The target is a minor tail protein from an unclassified Caudoviricetes phage, possibly just one domain of it. Its site combines strand surfaces with neighbouring loops, and the binder is an antibody Fv.

Target: MNNATVTTKSASELVEGDVIIVPQTNIRAEVLLFWPAMTAPETHLEVAAVGPRGGRFALRLELTEELTVLS

Starting binder: VH: EVQLVESGGGLVKPGGSLRLSCAASGFTLDNAWSNWVRQAPGKGLEWVGRIIGFGPGSPTDYAAPVKGRFTISRDDSKNTLYLQMNSLKSEDTAVYYCTTEKEDLDDGPYVDYWGQGTLVTVSS VL: QSVLTQPPSVSGAPGQRVTISCTGSSSNILGRHYVYWYQQLPGTAPKLIIYGDSYRPSGVPDRFSASKSGPSASLAITGLQAEDEADYYCQSDGPSSGLALVFGTGTKVTVL

The two are predicted to dock like this:
Amino acid sequence: MNNATVTTKSASELVEGDVIIVPQTNIRAEVLLFWPAMTAPETHLEVAAVGPRGGRFALRLELTEELTVLS
Amino acid sequence: EVQLVESGGGLVKPGGSLRLSCAASGFTLDNAWSNWVRQAPGKGLEWVGRIIGFGPGSPTDYAAPVKGRFTISRDDSKNTLYLQMNSLKSEDTAVYYCTTEKEDLDDGPYVDYWGQGTLVTVSS
Amino acid sequence: QSVLTQPPSVSGAPGQRVTISCTGSSSNILGRHYVYWYQQLPGTAPKLIIYGDSYRPSGVPDRFSASKSGPSASLAITGLQAEDEADYYCQSDGPSSGLALVFGTGTKVTVL
């Protein structure tokens, strides 16, 4: 089933469950939760994510970052 | 060489407090997913809580039995994870492990590190 | 409710295959989330042997394998060896809104 609809959204529009391509790495990641970055809450978002092999990690993104979203 | 080393365990009376440390070496905590996991003598593993992300203000979550009593924090300048335990009960007696996991975004291996644990005994 | 149930023990002779089941109380836990498996040798900290349902970290022998179907996950050890005698735990994420981790009840593997 080709249900991977490719769209674009800014990091400020993320919701839990979004599947994104991590910038600069091309790694697919599922968004688990996100929060304003402590050191730059007005411009940056921190995201807890899980990769395609089940690896868990955090990302730091600018709120204006344009992200490829797979649905 | 990667290591996680827990310290601060010991004997404490019910109602007391204790702070555990977990010093990381050979890697930086930075964007890692870190946990405290405990194991009562002769029992299984029990998740205590976690902290995710990039230092102070990173989200934490806790198992129900410890919510409101335990607090996880980290100090990136010391590359160290902490567990503050307040209002201790006898059922908190366990070996406490810190763990850190990290997906390598540069196509490296998924890593999962555990310390060797520190014993906390809560007894009158 | 986050309970992952495993048999308390399994046993096998050297060279045999043993399997360890891990069953969630809800298919949502295992069907939605990755399953991890840990080996704990006596007197030591747990060691990850399976992540992402079925991947082995570097250094873990290919006689360890795992799979997941619906509410259940399974670890298989083929060619059972004495050094495989240990406690084994499955682990998964809890409900999405808390991202709590849940460990299974644990299984002691005995090599006869």
């Amino acid at each position: 089933m080709n249900n991977a609809t490719v769209t674009t959204k800014s990091a400020s529009e993320l919701v839990e469950g979004d599947v994104i391509i991590v910038p600069q790495t091309n790694i697919r990641a599922e968004v688990l939760l996100f929060w304003p970055a402590m050191t730059a809450p007005e411009t940056h978002l921190e995201v807890a994510a899980v990769g395609p092999r089940g690896g868990r990690f955090a990302l730091r993104l600018e709120l204006t970052e344009e992200l490829t979203v797979l649905s | 060489e990667v290591q996680l080393v827990e310290s601060g365990g010991g004997l404490v009376k019910p109602g007391g407090s204790l702070r555990l440390s977990c010093a990381a070496s050979g890697f930086t905590l930075d964007n890692a997913w870190s946990n405290w996991v405990r194991q009562a003598p002769g029992k299984g593993l029990e998740w205590v809580g976690r902290i995710i992300g990039f230092g102070p203000g990173s989200p934490t979550d806790y198992a129900a039995p410890v919510k409101g009593r335990f607090t996880i924090s980290r100090d990136d300048s010391k590359n160290t994870l902490y567990l503050q335990m307040n209002s201790l009960k006898s059922e908190d007696t366990a070996v406490y492990y810190c763990t850190t996991e990290k997906e390598d975004l540069d196509d490296g291996p998924y890593v999962d590190y555990w310390g060797q644990g520190t014993l906390v005994t809560v007894s009158s | 409710q986050s309970v992952l149930t495993q048999p308390p023990s399994v046993s096998g002779a050297p060279g045999q295959r043993v399997t360890i089941s891990c069953t969630g109380s809800s298919s949502n836990i295992l069907g939605r989330h990755y399953v991890y498996w840990y080996q704990q040798l006596p007197g030591t900290a747990p060691k990850l042997i399976i992540y992402g349902d079925s991947y082995r970290p570097s250094g873990v022998p290919d006689r360890f394998s795992a799979s997941k179907s619906g509410p259940s996950a399974s670890l298989a050890i083929t060619g059972l060896q004495a050094e495989d005698e240990a406690d084994y735990y499955c682990q998964s994420d809890g409900p999405s809104s808390g991202l709590a981790l849940v460990f299974g009840t644990g299984t002691k593997v005995t090599v006869l």

Binder residues are marked HC (heavy chain) or LC (light chain) and numbered sequentially along each; unmarked residues are the target's. The site includes nonpolar L32, W35, A48, F57 and A58, and the arginines R53 and R56.

None of these binders has been made or tested, so every structure and outcome is a prediction. Each trial mutates the reference, the best design so far.

## Trial 1: CDR-H2, H3 and L3

Problem: Do HC F to W at position 54, S to A at 58 and L to F at 105, with LC G to P at 98, raise, lower or preserve binding?

Solution: They raise predicted binding and enter the reference. HC W54 lays a larger ring against the same E46, A58, L59 and R60. HC F105 keeps F57, trading I27 for T25 and L59. LC P98 reaches L32 and L33, where glycine had no steady contact; HC A58, like the serine, has none. Added nonpolar coverage plausibly helps, though no mutation is isolated.

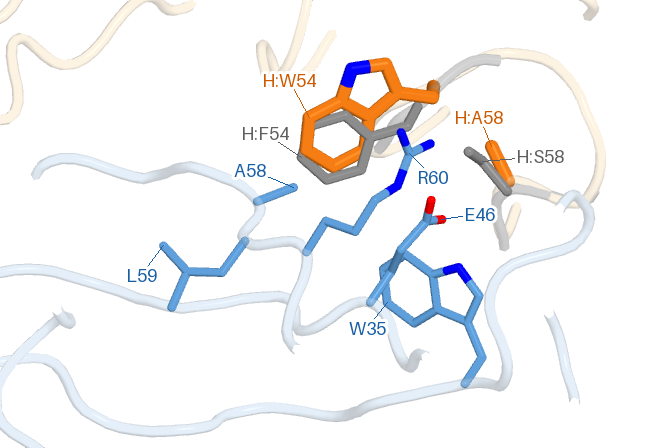
HC F to W at position 54 and S to A at 58, with old side chains gray, new ones orange, and target W35, E46, A58, L59 and R60 blue. These views use one predicted model apiece and draw its polar contacts as dashes; the text follows the consensus of the predictions, so the two can differ.

## Trial 2: CDR-H2 and H3

Problem: How would you characterise HC I to A at position 52 with Y to L at 110?

Solution: Favourable: predicted binding improves, and both are kept. HC I52 rested on W35 and A48, and HC Y110 on G55; their replacements only graze these. Meanwhile, LC G52 gains a backbone-to-backbone hydrogen bond with R53, and LC Y34 meets P52. Smaller side chains may let the Fv settle differently.

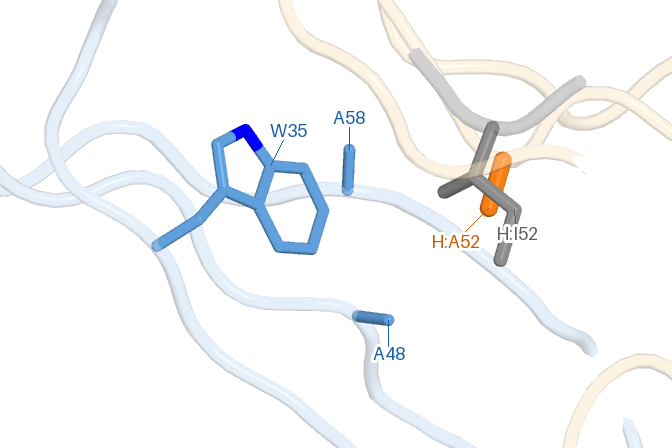
HC I to A at position 52, beside target W35, A48 and A58.

## Trial 3: CDR-H1, H2 and L3

Problem: What happens to affinity with HC N to T at position 31 and P to Y at 56, plus LC D to W at 93 and P to K at 98?

Solution: Predicted affinity decreases sharply. LC W93 touches L32, V50 and R56 but forfeits aspartate's salt bridge to R56. HC T31 loses asparagine's side-chain hydrogen bond to the A58 backbone. LC K98 pairs with E16, and HC Y56 adds T39 to its M38 contact, apparently without compensating.

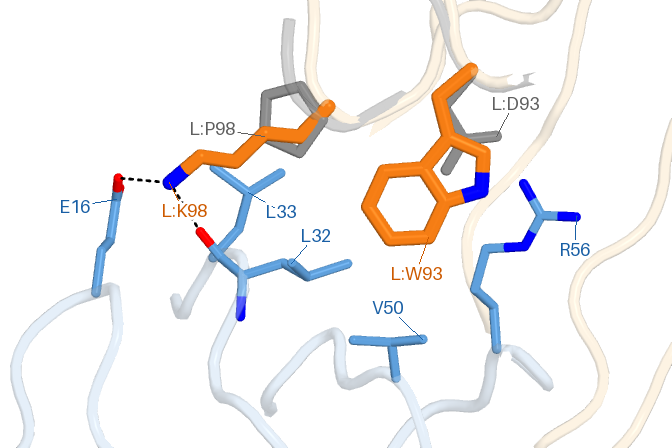
LC P to K at position 98 and D to W at 93, with target E16, L32, L33, V50 and R56.

## Trial 4: The heavy-chain loops

Problem: Are HC W to F at positions 33 and 54, A to S at 58 and F to L at 105 together beneficial, detrimental or neutral?

Solution: Detrimental, by prediction. The last three restore starting residues: HC F54 keeps the same neighbours, HC S58 still skims W35, and HC L105 loses I27. In CDR-H1, HC F33 loses L32 and, lacking an indole NH, the hydrogen bond to the F57 backbone. Reduced coverage may explain the decline.

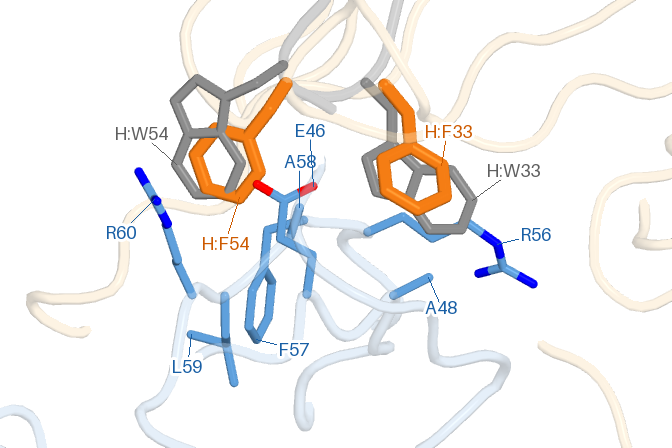
HC W to F at positions 33 and 54, with target E46, A48, R56, F57 and R60.

## Trial 5: CDR-H1, H2 and L2

Problem: Can we order HC W to Y at position 33 and P to F at 59, with LC Y to E at 55, without worrying about losing binding?

Solution: No, predicted binding drops steeply, and the pose shifts. HC Y33 retains only R56. HC F59 leaves L33 and W35 for the patch around E46 and R60, perhaps because its bulk cannot fit proline's place. LC E55 loses tyrosine's contact with R53, despite its complementary charge.

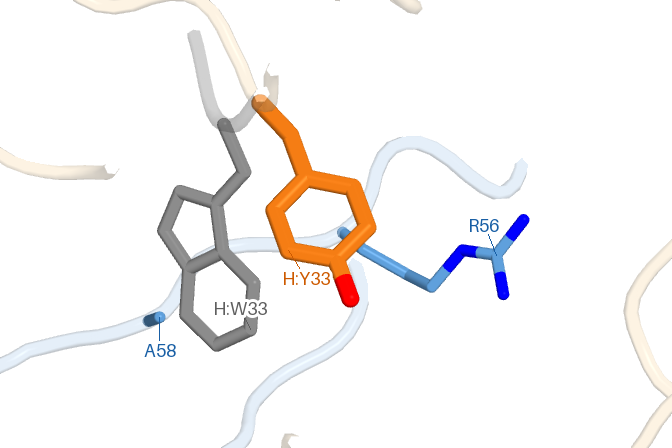
HC W to Y at position 33 near target R56 and A58, with the old binder laid onto the new pose.

## Trial 6: CDR-H2 and H3

Problem: If we introduce HC A to N at position 58 and E to M at 101, should the binder improve?

Solution: No, expect a severe decline. HC A58 brushed W35, and HC E101 formed a salt bridge with R56, which methionine cannot do. The variant cannot be placed reliably, so new contacts offer no explanation.

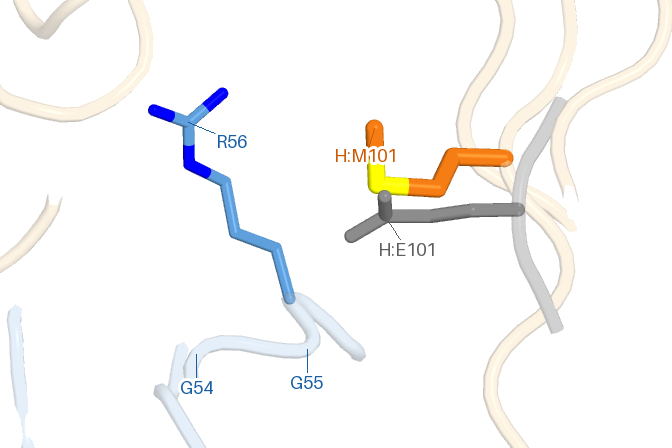
HC E to M at position 101, near target G54, G55 and R56.

## Trial 7: CDR-H2, L2 and framework

Problem: Do HC R to Q at position 50, with LC Y to L at 51 and G to P at 52, raise, lower or preserve binding?

Solution: They greatly lower predicted binding. HC Q50 removes a positive charge beside R56, but framework LC L51 and neighbouring LC P52 exchange R53 for G54. The backbone bond from LC G52 disappears, as does the hold of HC N31 on A58. Proline's rigid backbone, lacking an NH, may suit this spot poorly.

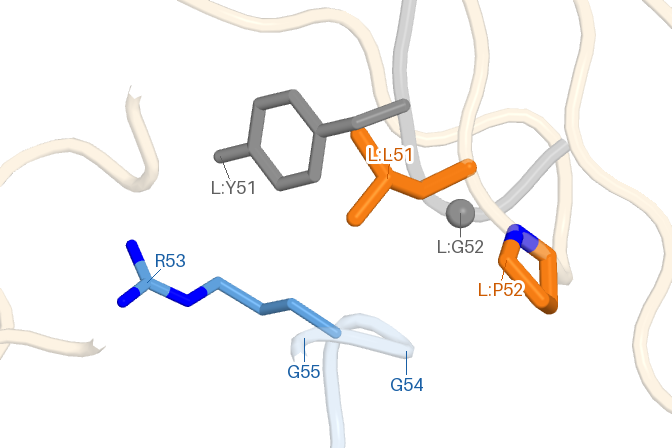
LC Y to L at position 51 and G to P at 52, with target R53, G54 and G55.

## Trial 8: CDR-H3, L1 and L2

Problem: How would you characterise HC G to S at position 108, with LC Y to N at 36 and Y to F at 55?

Solution: Strongly unfavourable: predicted binding suffers. HC S108 loses glycine's backbone hydrogen bond to R53. LC N36, probably too short, gives up the G54 backbone bond and the R56 contact. LC F55 still lies against R53, while HC N31 lets go of A58.

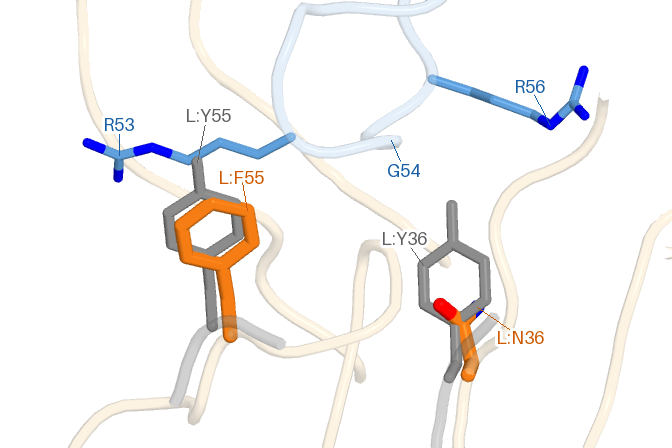
LC Y to N at position 36 and Y to F at 55, with target R53, G54 and R56.

## Trial 9: CDR-H2 and H3

Problem: What happens to affinity with HC R to V at position 50, E to Q at 101 and P to S at 109?

Solution: Predicted affinity increases, and this becomes the reference. HC V50 withdraws a like charge from R56, while HC Q101 surrenders its salt bridge there. HC S109, like proline, only grazes R53. LC Y51 gains a hydrogen bond to R53, and the LC P98 backbone one to R56. Relieved repulsion may contribute, although removing that arginine did not rescue trial 7.

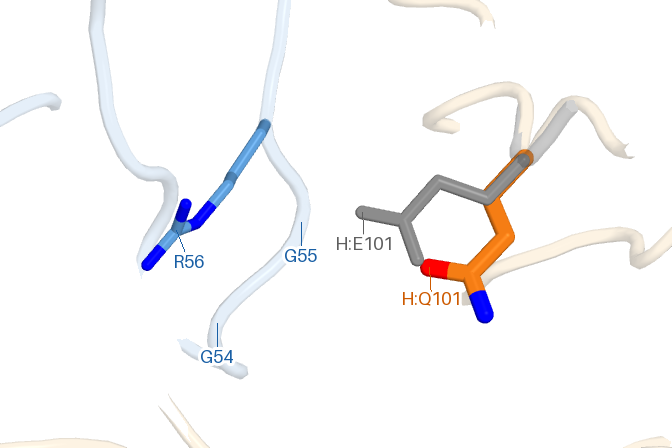
HC E to Q at position 101, near target G54, G55 and R56.

## Trial 10: The light-chain loops

Problem: Are LC Y to R at position 34, G to F at 52 and P to L at 98 together beneficial, detrimental or neutral?

Solution: Highly detrimental, by prediction. In CDR-L1, LC Y34 covered V50, R53 and G54; arginine finds no steady partner, perhaps repelled by R53. LC F52 touches R53 and G54 but loses the backbone bond. LC L98 keeps proline's contacts and adds L32.

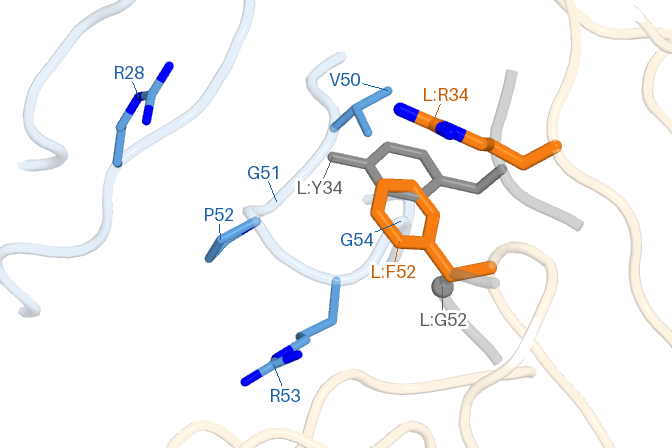
LC Y to R at position 34 and G to F at 52, with target R28, V50, R53 and G54.

## Trial 11: CDR-H1 and L1

Problem: Can we order HC W to I at position 33, with LC Y to F at 36, without worrying about losing binding?

Solution: Yes, predicted binding holds roughly steady, and the reference stays. HC I33 loses L32 but keeps A48, R56 and F57; LC F36 lies against G54. Their hydrogen bonds to the F57 and G54 backbones vanish, suggesting that nonpolar contact can suffice here.

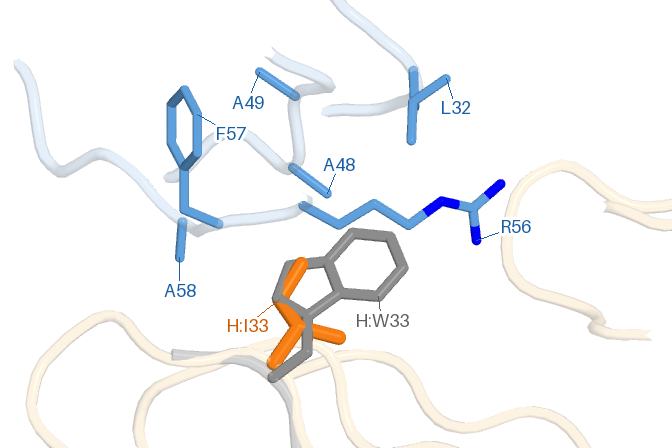
HC W to I at position 33, with target L32, A48, R56 and F57.

## Trial 12: CDR-H2, H3 and L2

Problem: If we introduce HC P to K at position 56 and D to S at 106, with LC G to F at 52, should the binder improve?

Solution: No, expect a large decline. HC K56 leaves M38, scarcely reaching E46 and R60, and HC S106 loses a faint I27 contact. LC F52 spreads from V50 to G54 but again loses the R53 backbone bond, which broader contact seemingly cannot replace.

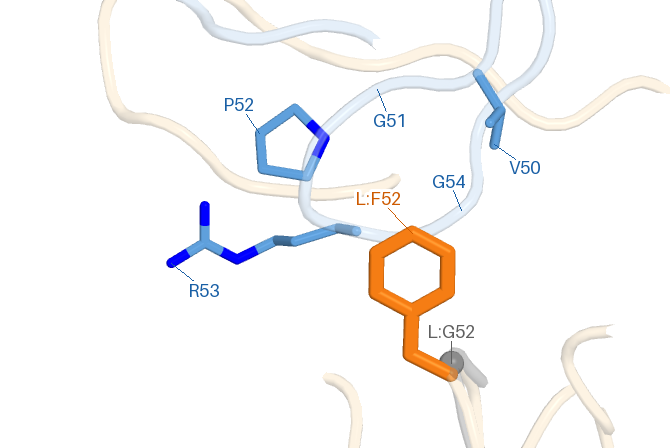
LC G to F at position 52 against target V50 through G54, with the old binder laid onto the new pose.

## Trial 13: CDR-H3 and L2

Problem: Do HC D to Q at position 107 and LC Y to D at 55 raise, lower or preserve binding?

Solution: They lower predicted binding. LC D55 replaces ring contact with a salt bridge to R53. However, HC Q107 loses its backbone bond to R53, and LC Y51 its hydrogen bond, although HC G108 regains one. This arginine may prefer aromatic cover to added charge.

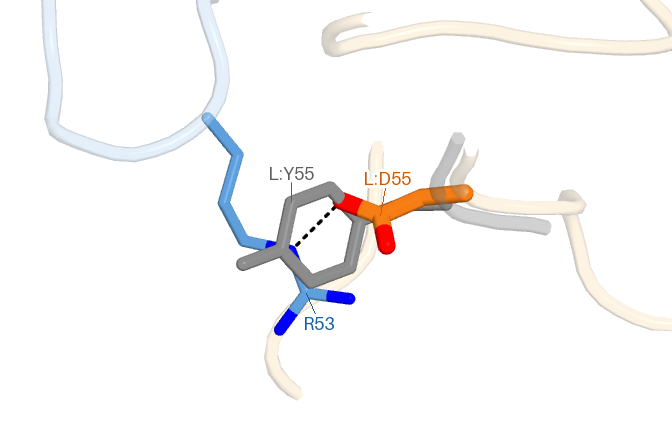
LC Y to D at position 55, beside target R53.

## Trial 14: CDR-H2, H3, L1 and L3

Problem: How would you characterise HC A to E at position 58 and D to Y at 107, with LC Y to H at 34 and D to T at 93?

Solution: Very unfavourable: predicted binding falls far. The old residues respectively brushed W35, hydrogen-bonded to R53, covered V50, R53 and G54, and paired with R56. Threonine cannot make that salt bridge, but without a trustworthy pose the cause remains open.

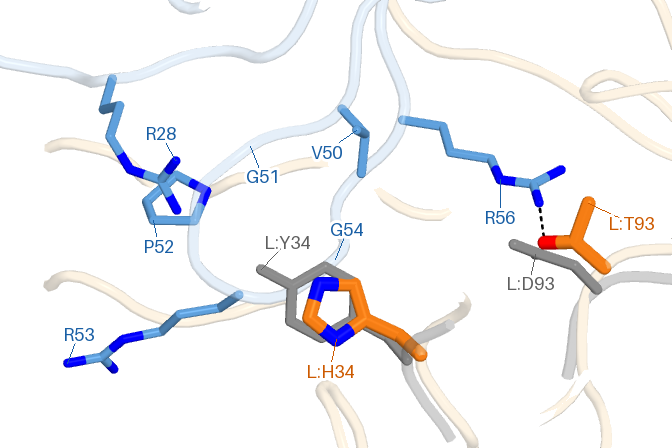
LC Y to H at position 34 and D to T at 93, with target V50, R53, G54 and R56.

## Trial 15: CDR-H1, H3, L2 and L3

Problem: What happens to affinity with HC N to D at position 31 and G to R at 108, plus LC G to L at 52 and L to F at 99?

Solution: Predicted affinity decreases heavily, and no dependable pose emerges. Previously, HC N31 bonded to A58, LC G52 bonded to R53, LC L99 touched L33, and HC G108 skimmed I27, P52 and R53. Replacing the glycines could crowd R53, but that is conjecture.

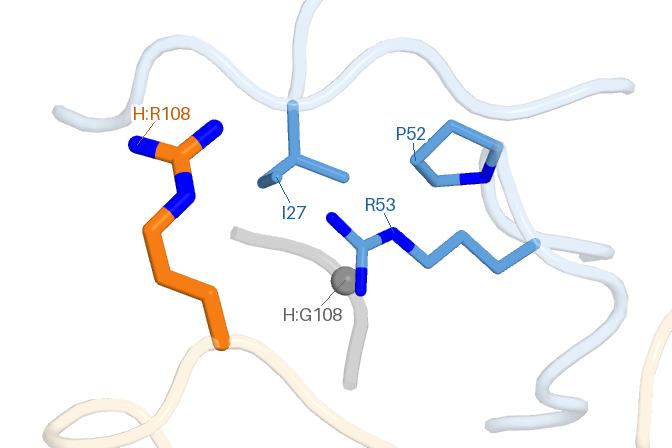
HC G to R at position 108 near target I27, P52 and R53, with the variant laid onto the earlier pose.

## What the target wants

The best design comes from trial 9 and carries the mutations of trials 1, 2 and 9. Its predicted binding is far better than at the start, with a confidently modelled interface.

Final binder: VH: EVQLVESGGGLVKPGGSLRLSCAASGFTLDNAWSNWVRQAPGKGLEWVGVIAGWGPGAPTDYAAPVKGRFTISRDDSKNTLYLQMNSLKSEDTAVYYCTTQKEDFDDGSLVDYWGQGTLVTVSS VL: QSVLTQPPSVSGAPGQRVTISCTGSSSNILGRHYVYWYQQLPGTAPKLIIYGDSYRPSGVPDRFSASKSGPSASLAITGLQAEDEADYYCQSDGPSSPLALVFGTGTKVTVL

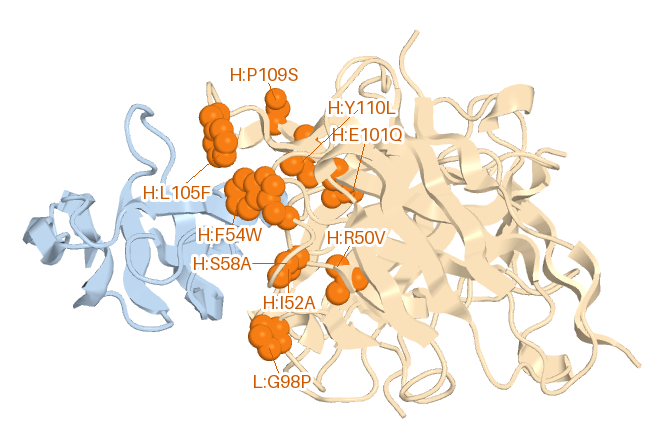
The final complex, with target pale blue, binder pale orange and side chains differing from the start as orange spheres.

On the strands and adjoining loops, the predictions favour nonpolar coverage: HC W54 near A58 and L59, HC F105 on F57, HC P56 on M38, HC P59 on W35, and LC P98 and L99 on L33. HC position 33 takes tryptophan or, alongside LC F36, isoleucine. HC N31 supplies an amide to the A58 backbone.

Around R53, they favour tyrosines at LC positions 34, 51 and 55, glycine at LC 52, and backbone bonding from HC D107. R56 pairs with LC D93, while uncharged residues serve at HC 50 and 101.

They argue against enlarging LC G52 or HC G108, removing the LC D93 charge, and placing acids at LC 55 or polar residues at HC 58. Because every trial combines mutations, these preferences remain inferences.